# Fitting a minibinder to an ImmA/IrrE metallo-endopeptidase

How do you hold on to a surface where greasy and charged side chains sit side by side? Our site offers an exposed strand edge, hydrophobic patches and a scattering of arginines and lysines. A binder has to cover the nonpolar parts without leaving polar groups stranded away from water.

The target is an ImmA/IrrE family metallo-endopeptidase from Ruminococcus, possibly a single domain of it, and the binder has 68 residues. Every structure and outcome here is a computer prediction, and none has been measured.

Target sequence: MKRIYQTAAEASLCCLLSCGVSALPVKPVRIVMHYDVPCLDCAHLLLEGEIGRIIKRADGRVQIVLDPSKPIPQKRFAVAHELGHYLLGHLDRPPEPEDECDADRFADGVLMPLCVLYGVRAFDTSTISRVCKVPYTAAQRRSDGFKDFRKKRKPESVLERQVYEQFRRFIDSSK

Starting binder: MIEIYFLKFYLIDKDGEIVFTMSIASNSKELIFEIAKEVVKTYLKINGDENTDYKLAYEEYEKLEEEL

At the outset, the binder's second strand pairs with the target's strand edge, Ser23 to target Asp41 and Ala25 to target Cys39. Its first helix lies by target Pro38 and Arg57, and its C-terminal end reaches target Val29 and Ile72. Each round mutates the parent sequence, meaning the best design so far, and is compared with it.

## 1. Position 65

We begin with Glu65Asp, in the binder's second helix, where the glutamate forms a salt bridge with target Arg30.

The mutation is predicted to boost binding, and it enters the parent sequence. Aspartate keeps Arg30 and adds a salt bridge and a backbone hydrogen bond with target Lys27, although binder Glu67 loses its backbone hydrogen bond to target Arg76. The shorter side chain probably holds the charge where both basic residues can share it.

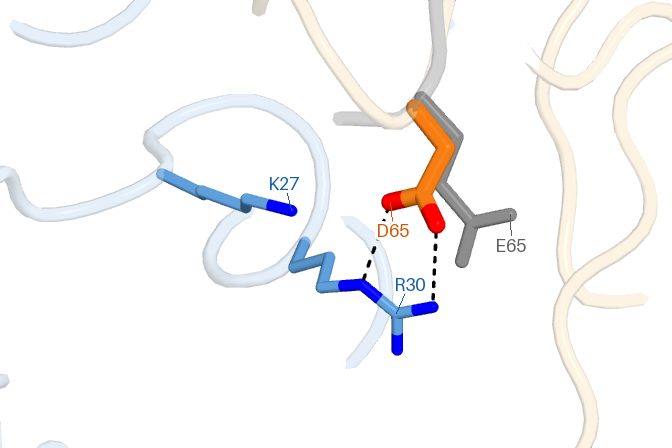
Glu65Asp beside target Lys27 and Arg30, with the old side chain gray, the new one orange and the target's residues blue. Dashes in these pictures mark polar contacts in a single prediction; some don't hold up in repeat predictions, and the text doesn't count them.

## 2. Positions 2 and 25

Next comes Ile2Phe/Ala25Leu. Near the binder's N-terminus, Ile2 rests on target Met33 and His34, while Ala25 makes its backbone hydrogen bond to target Cys39.

This is a poorer predicted binder, so we drop it. The new residues keep those contacts, but binder Asp65 lets go of target Lys27, and binder Met22 leaves target Leu40. Extra bulk may shift how the binder sits, though we cannot say which mutation is responsible.

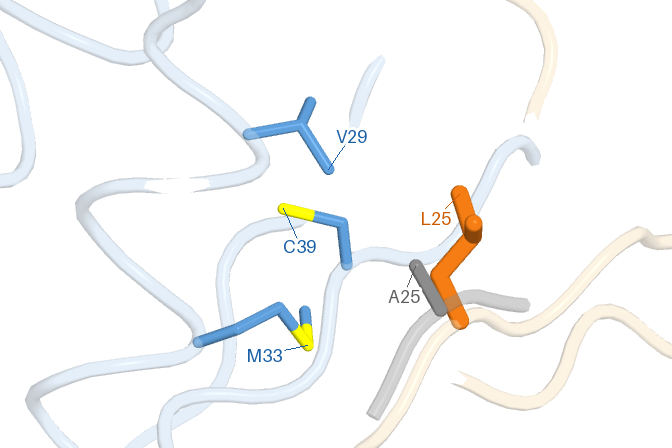
Ala25Leu with target Val29, Met33 and Cys39.

## 3. Positions 20 and 35

Now consider Phe20Ile/Ile35Arg. Phe20, on the binder's second strand, covers target Cys42, and Ile35, in the first helix, lies against target Pro38.

The pair is predicted to be severely damaging and is discarded. No reliable bound arrangement emerges, so we have no new contacts to read. Plausibly, arginine is unwelcome on a nonpolar patch near target Arg57, but losing the aromatic ring could matter too.

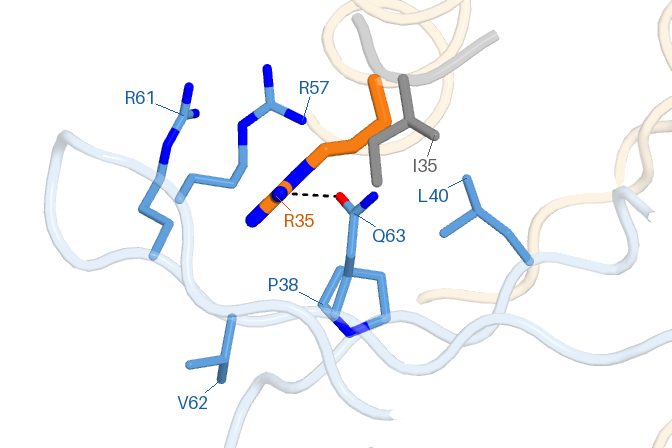
Ile35Arg near target Pro38, Leu40, Arg57 and Arg61.

## 4. Positions 38 and 67

Glu38Gln/Glu67Tyr removes two acids from the binder's helices. Glu38 pairs with target Arg57, and Glu67 leans on target Ile72.

The variant ranks worse, and the parent sequence stands. Gln38 finds no stable partner. Tyr67 stays on Ile72 and hydrogen-bonds to target Asp41 and Lys75, yet binder Asp65 loses target Lys27 and binder Met22 loses target Leu40. The new hydrogen bonds apparently fail to repay the combined losses.

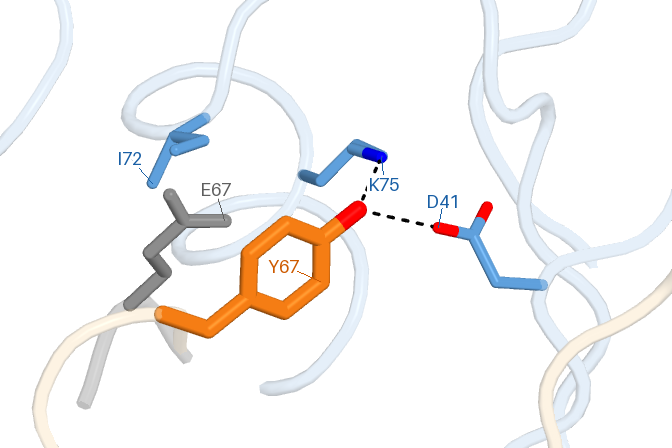
Glu67Tyr with target Asp41, Ile72 and Lys75.

## 5. Positions 31 and 68

In Leu31Asn/Leu68Met, we replace a first-helix leucine that touches target Pro38, along with the binder's last residue. Leu68 nestles against target Val29 and Ile72 and shares a backbone hydrogen bond with Val29.

Predicted binding is essentially unchanged, and neither mutation is kept. Asn31 trades Pro38 for hydrogen bonds to target Arg57 and Arg61. Met68 preserves the leucine's contacts and extends to target Lys75 and Arg76. Both may be even exchanges, or their effects may cancel.

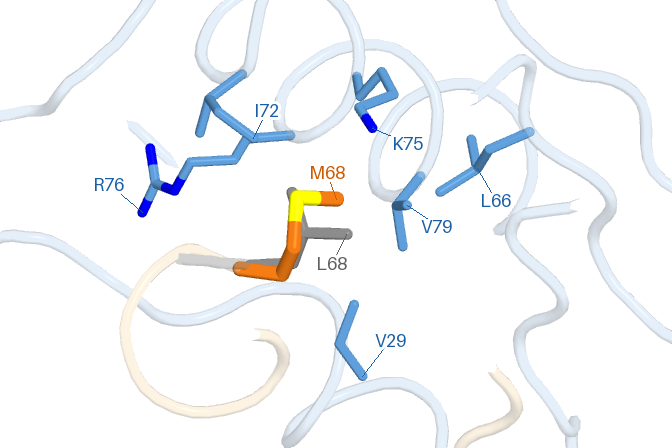
Leu68Met among target Val29, Ile72, Lys75 and Arg76.

## 6. Positions 26 and 65

Take Ser26Thr/Asp65Arg. The binder's strand residue Ser26 sits against target Pro38, and Asp65 engages target Lys27 and Arg30.

Together they are predicted to weaken binding, so both are set aside. Thr26 still touches Pro38, but Arg65 gives up the salt bridges and brings a positive charge close to Arg30. Repulsion is the natural suspect, although the threonine is not tested separately.

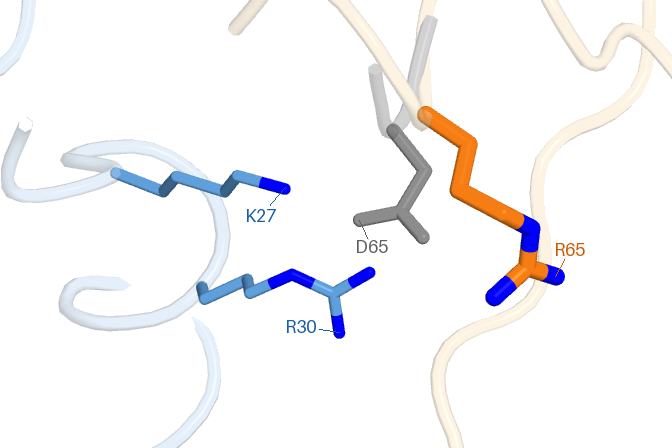
Asp65Arg facing target Lys27 and Arg30.

## 7. Positions 24 and 38

Ile24Val/Glu38Asp shortens two binder side chains. Ile24 packs from the pairing strand onto target Leu40, and Glu38 reaches target Arg57.

The shortening is predicted to be tolerated, with no gain, and the parent sequence stays. Val24 only grazes target Cys39 and Leu40, and Asp38 has no lasting contact. So this particular salt bridge seems dispensable, which cautions us against blaming round 4 on its loss alone.

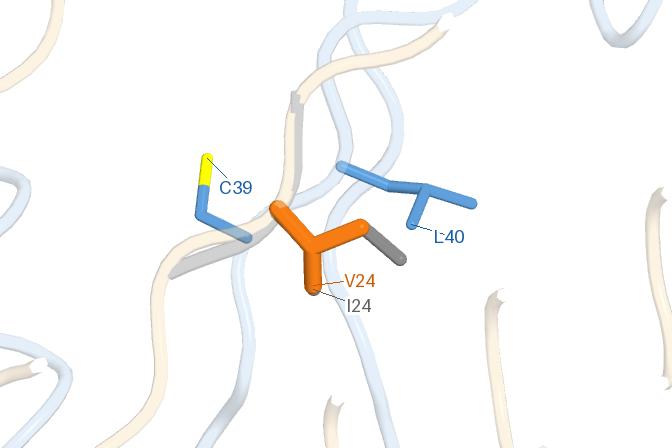
Ile24Val beside target Cys39 and Leu40.

## 8. Position 27

Here we have a single mutation, Asn27His, in the loop after the binder's pairing strand. The asparagine hydrogen-bonds to target Asp36 and to the backbone of target Met33.

Histidine is predicted to diminish binding and is not retained. It bonds to Asp36 and presses against it, but the bond to Met33 disappears, and binder Ile2 also loses Met33. The ring may be too bulky to let this corner settle against the methionine.

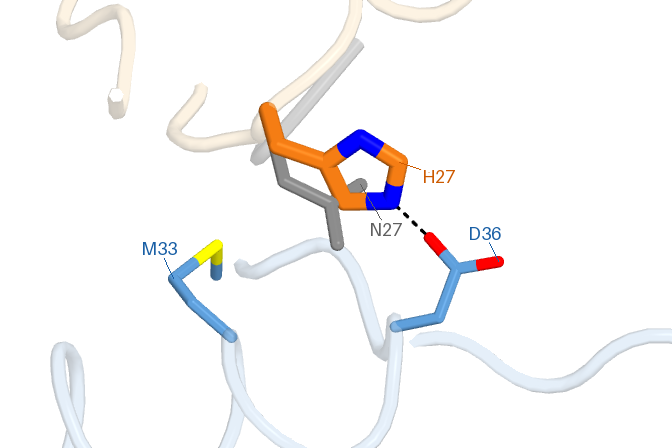
Asn27His with target Met33 and Asp36.

## 9. Positions 25 and 35

With Ala25Tyr/Ile35Tyr, aromatic rings replace the binder's alanine opposite target Cys39 and its isoleucine on target Pro38.

This design ranks far worse, and we leave it behind. Tyr25 keeps the backbone bond and touches target Val29 and Cys39, while Tyr35 touches target Pro38 and Arg57. However, binder Ser26 and Leu31 come off Pro38, and binder Met22 comes off target Leu40. The rings probably gain their own contacts by wedging their neighbours away.

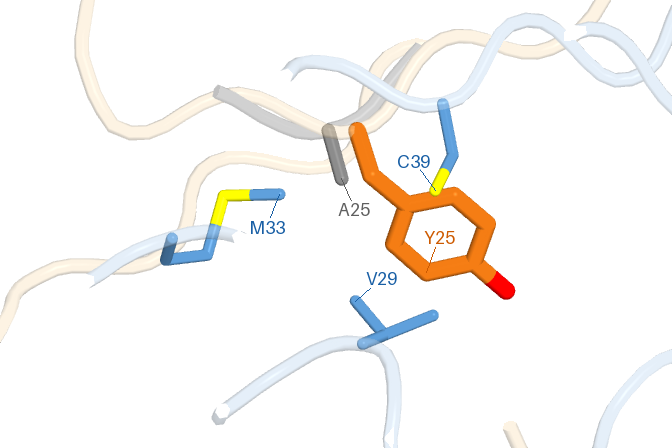
Ala25Tyr against target Val29, Met33 and Cys39.

## 10. Position 2

Ile2Leu swaps one isomer for another where the binder meets target Met33 and His34.

Predicted binding holds level, so isoleucine remains. Leucine covers the same residues, suggesting that this patch cares little about where the side chain branches.

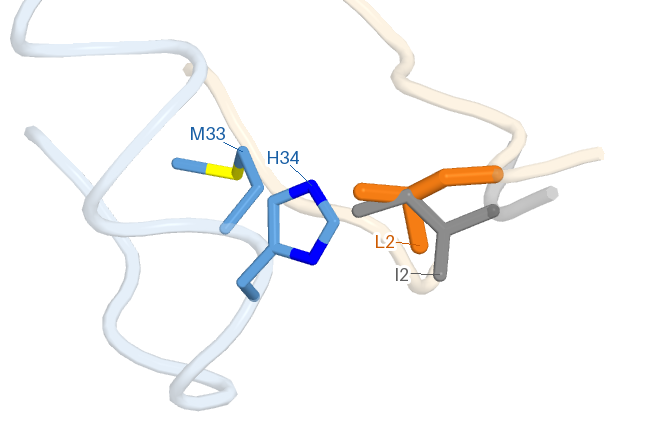
Ile2Leu next to target Met33 and His34.

## 11. Positions 25 and 38

Ala25Leu/Glu38Leu puts leucine at the binder's backbone link to target Cys39 and at its salt bridge to target Arg57.

The result is a much poorer predicted binder, which we reject. Leu25 keeps its backbone bond and packs against Cys39, while Leu38 hardly reaches Arg57. As in round 2, binder Asp65 loses target Lys27 and binder Met22 loses target Leu40. That repetition points to crowding at position 25, perhaps compounded by the lost charge at 38.

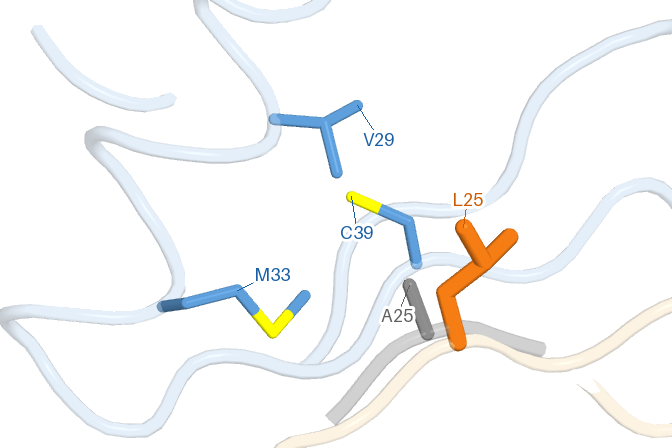
Ala25Leu amid target Val29, Met33 and Cys39.

## 12. Positions 24 and 27

Our next pair is Ile24Tyr/Asn27His. Binder Ile24 lies on target Leu40, and binder Asn27 bonds to target Met33 and Asp36.

The combination is predicted to weaken binding sharply, and it goes no further. The complex has no dependable modelled structure. Histidine alone cost less in round 8, so tyrosine likely adds damage, perhaps by overfilling the space beside the paired strands.

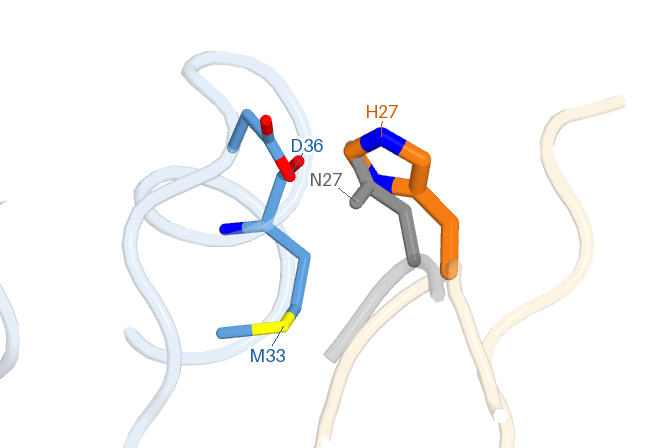
Asn27His in the tyrosine-bearing variant, near target Met33 and Asp36.

## 13. Positions 4 and 27

Now we try Ile4Val/Asn27Thr. Binder Ile4 spans target Arg30 and Met33, and Asn27 has its hydrogen bonds to target Asp36 and the Met33 backbone.

These mutations are predicted to be advantageous, and both join the parent sequence. Val4 touches just Met33, while binder Phe6 takes over Arg30. Thr27 keeps a hydrogen bond to Asp36 and replaces the backbone bond with packing on Met33, which binder Ala25 now touches too. Compact side chains seem to let the binder close around the methionine, though the credit belongs to the pair.

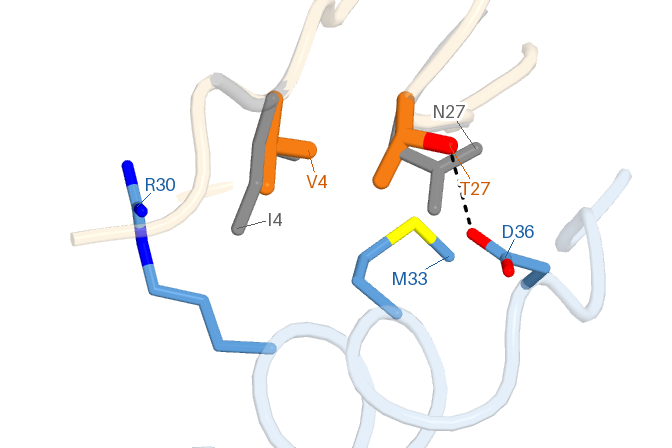
Asn27Thr and Ile4Val around target Arg30, Met33 and Asp36.

## 14. Position 31

Leu31Asp places an acid where the binder's first helix touches target Pro38.

It ranks about level with the parent sequence, so we keep leucine. Asp31 forms salt bridges with target Arg57 and Arg61, but it leaves Pro38, and binder Glu38 loses Arg57. The acids may simply compete for that arginine, leaving little net gain.

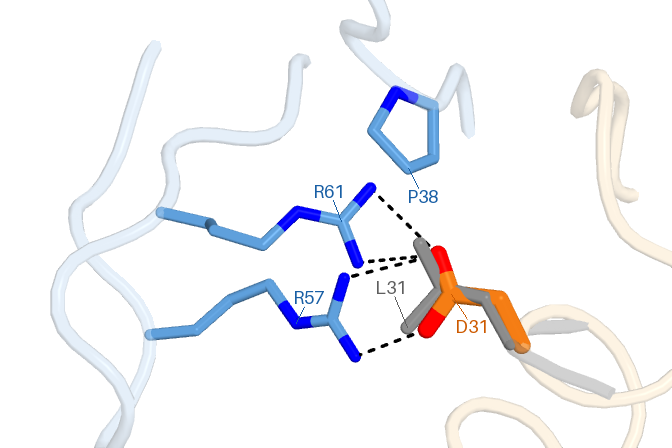
Leu31Asp with target Pro38, Arg57 and Arg61.

## 15. Positions 49 and 64

In Asp49Leu/Leu64Met, neither original residue does much at the interface. Binder Asp49 sits in a loop without a steady target contact, and Leu64, in the second helix, just brushes target Asp41.

The pair is predicted to strengthen binding and is carried forward. Met64 packs on target Cys39, while Leu49 still has no consistent partner. Flexible methionine plausibly reaches nonpolar surface that leucine misses, but an indirect effect from position 49 remains possible.

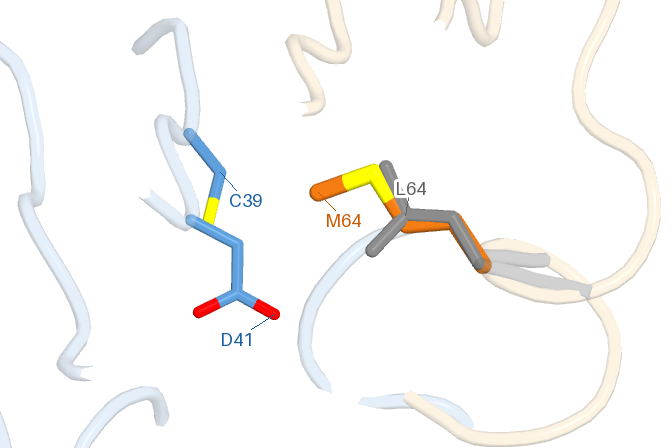
Leu64Met beside target Cys39 and Asp41.

## 16. Positions 31 and 66

Leu31Glu/Glu66Lys changes the binder's leucine on target Pro38 and a second-helix glutamate that only skims target Lys27.

The prediction is effectively a tie, and the parent sequence is retained. Glu31 keeps Pro38 and adds salt bridges to target Arg57 and Arg61, while Lys66 remains marginal. The contacts do not explain the lack of gain, although exposed salt bridges often barely repay the cost of shedding water.

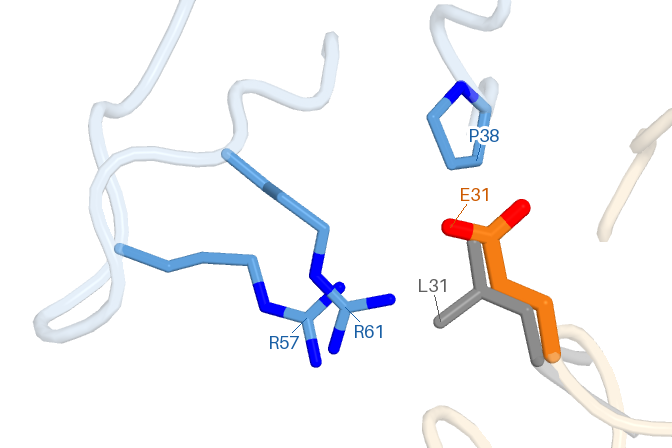
Leu31Glu with target Pro38, Arg57 and Arg61.

## What this target wants

The best design comes from round 15 and carries Ile4Val/Asn27Thr/Asp49Leu/Leu64Met/Glu65Asp. It is a far better predicted binder than the start, with a confidently modelled interface.

Final binder: MIEVYFLKFYLIDKDGEIVFTMSIASTSKELIFEIAKEVVKTYLKINGLENTDYKLAYEEYEKMDEEL

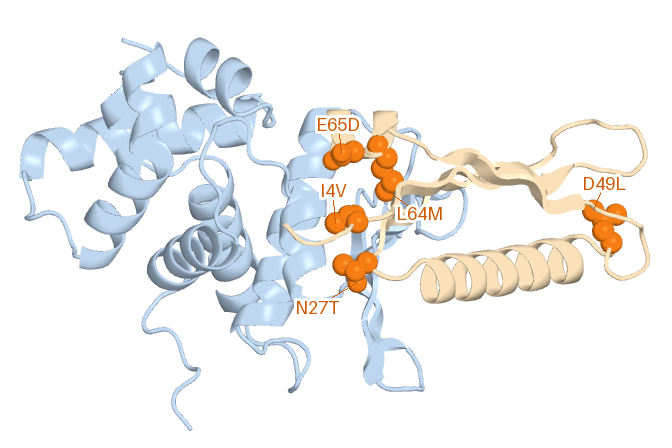
The final complex, with the target pale blue, the binder pale orange and the side chains that differ from the start as orange spheres.

The predictions favor a binder strand paired with target Cys39 and Asp41 through positions 25 and 23, with a small residue at 25. Around it they favor nonpolar side chains: binder Phe20, Met22 and Ile24 over target Cys42 and Leu40, Ile35 on target Pro38, and methionine at 64 against target Cys39.

Target Met33 appears best surrounded by compact residues, with isoleucine or leucine at binder position 2, valine at 4 and threonine at 27. At the other end of the binder, the predictions favor aspartate at 65 for target Lys27 and Arg30, and leucine or methionine at 68 for target Val29 and Ile72. Position 31 accepts varied chemistry, and extra salt bridges to target Arg57 and Arg61 bring no predicted benefit.

What should we avoid? The predictions disfavor histidine at binder position 27 and, on the evidence of paired mutations, bulky residues at 24, 25 and 35 or a positive charge at 65.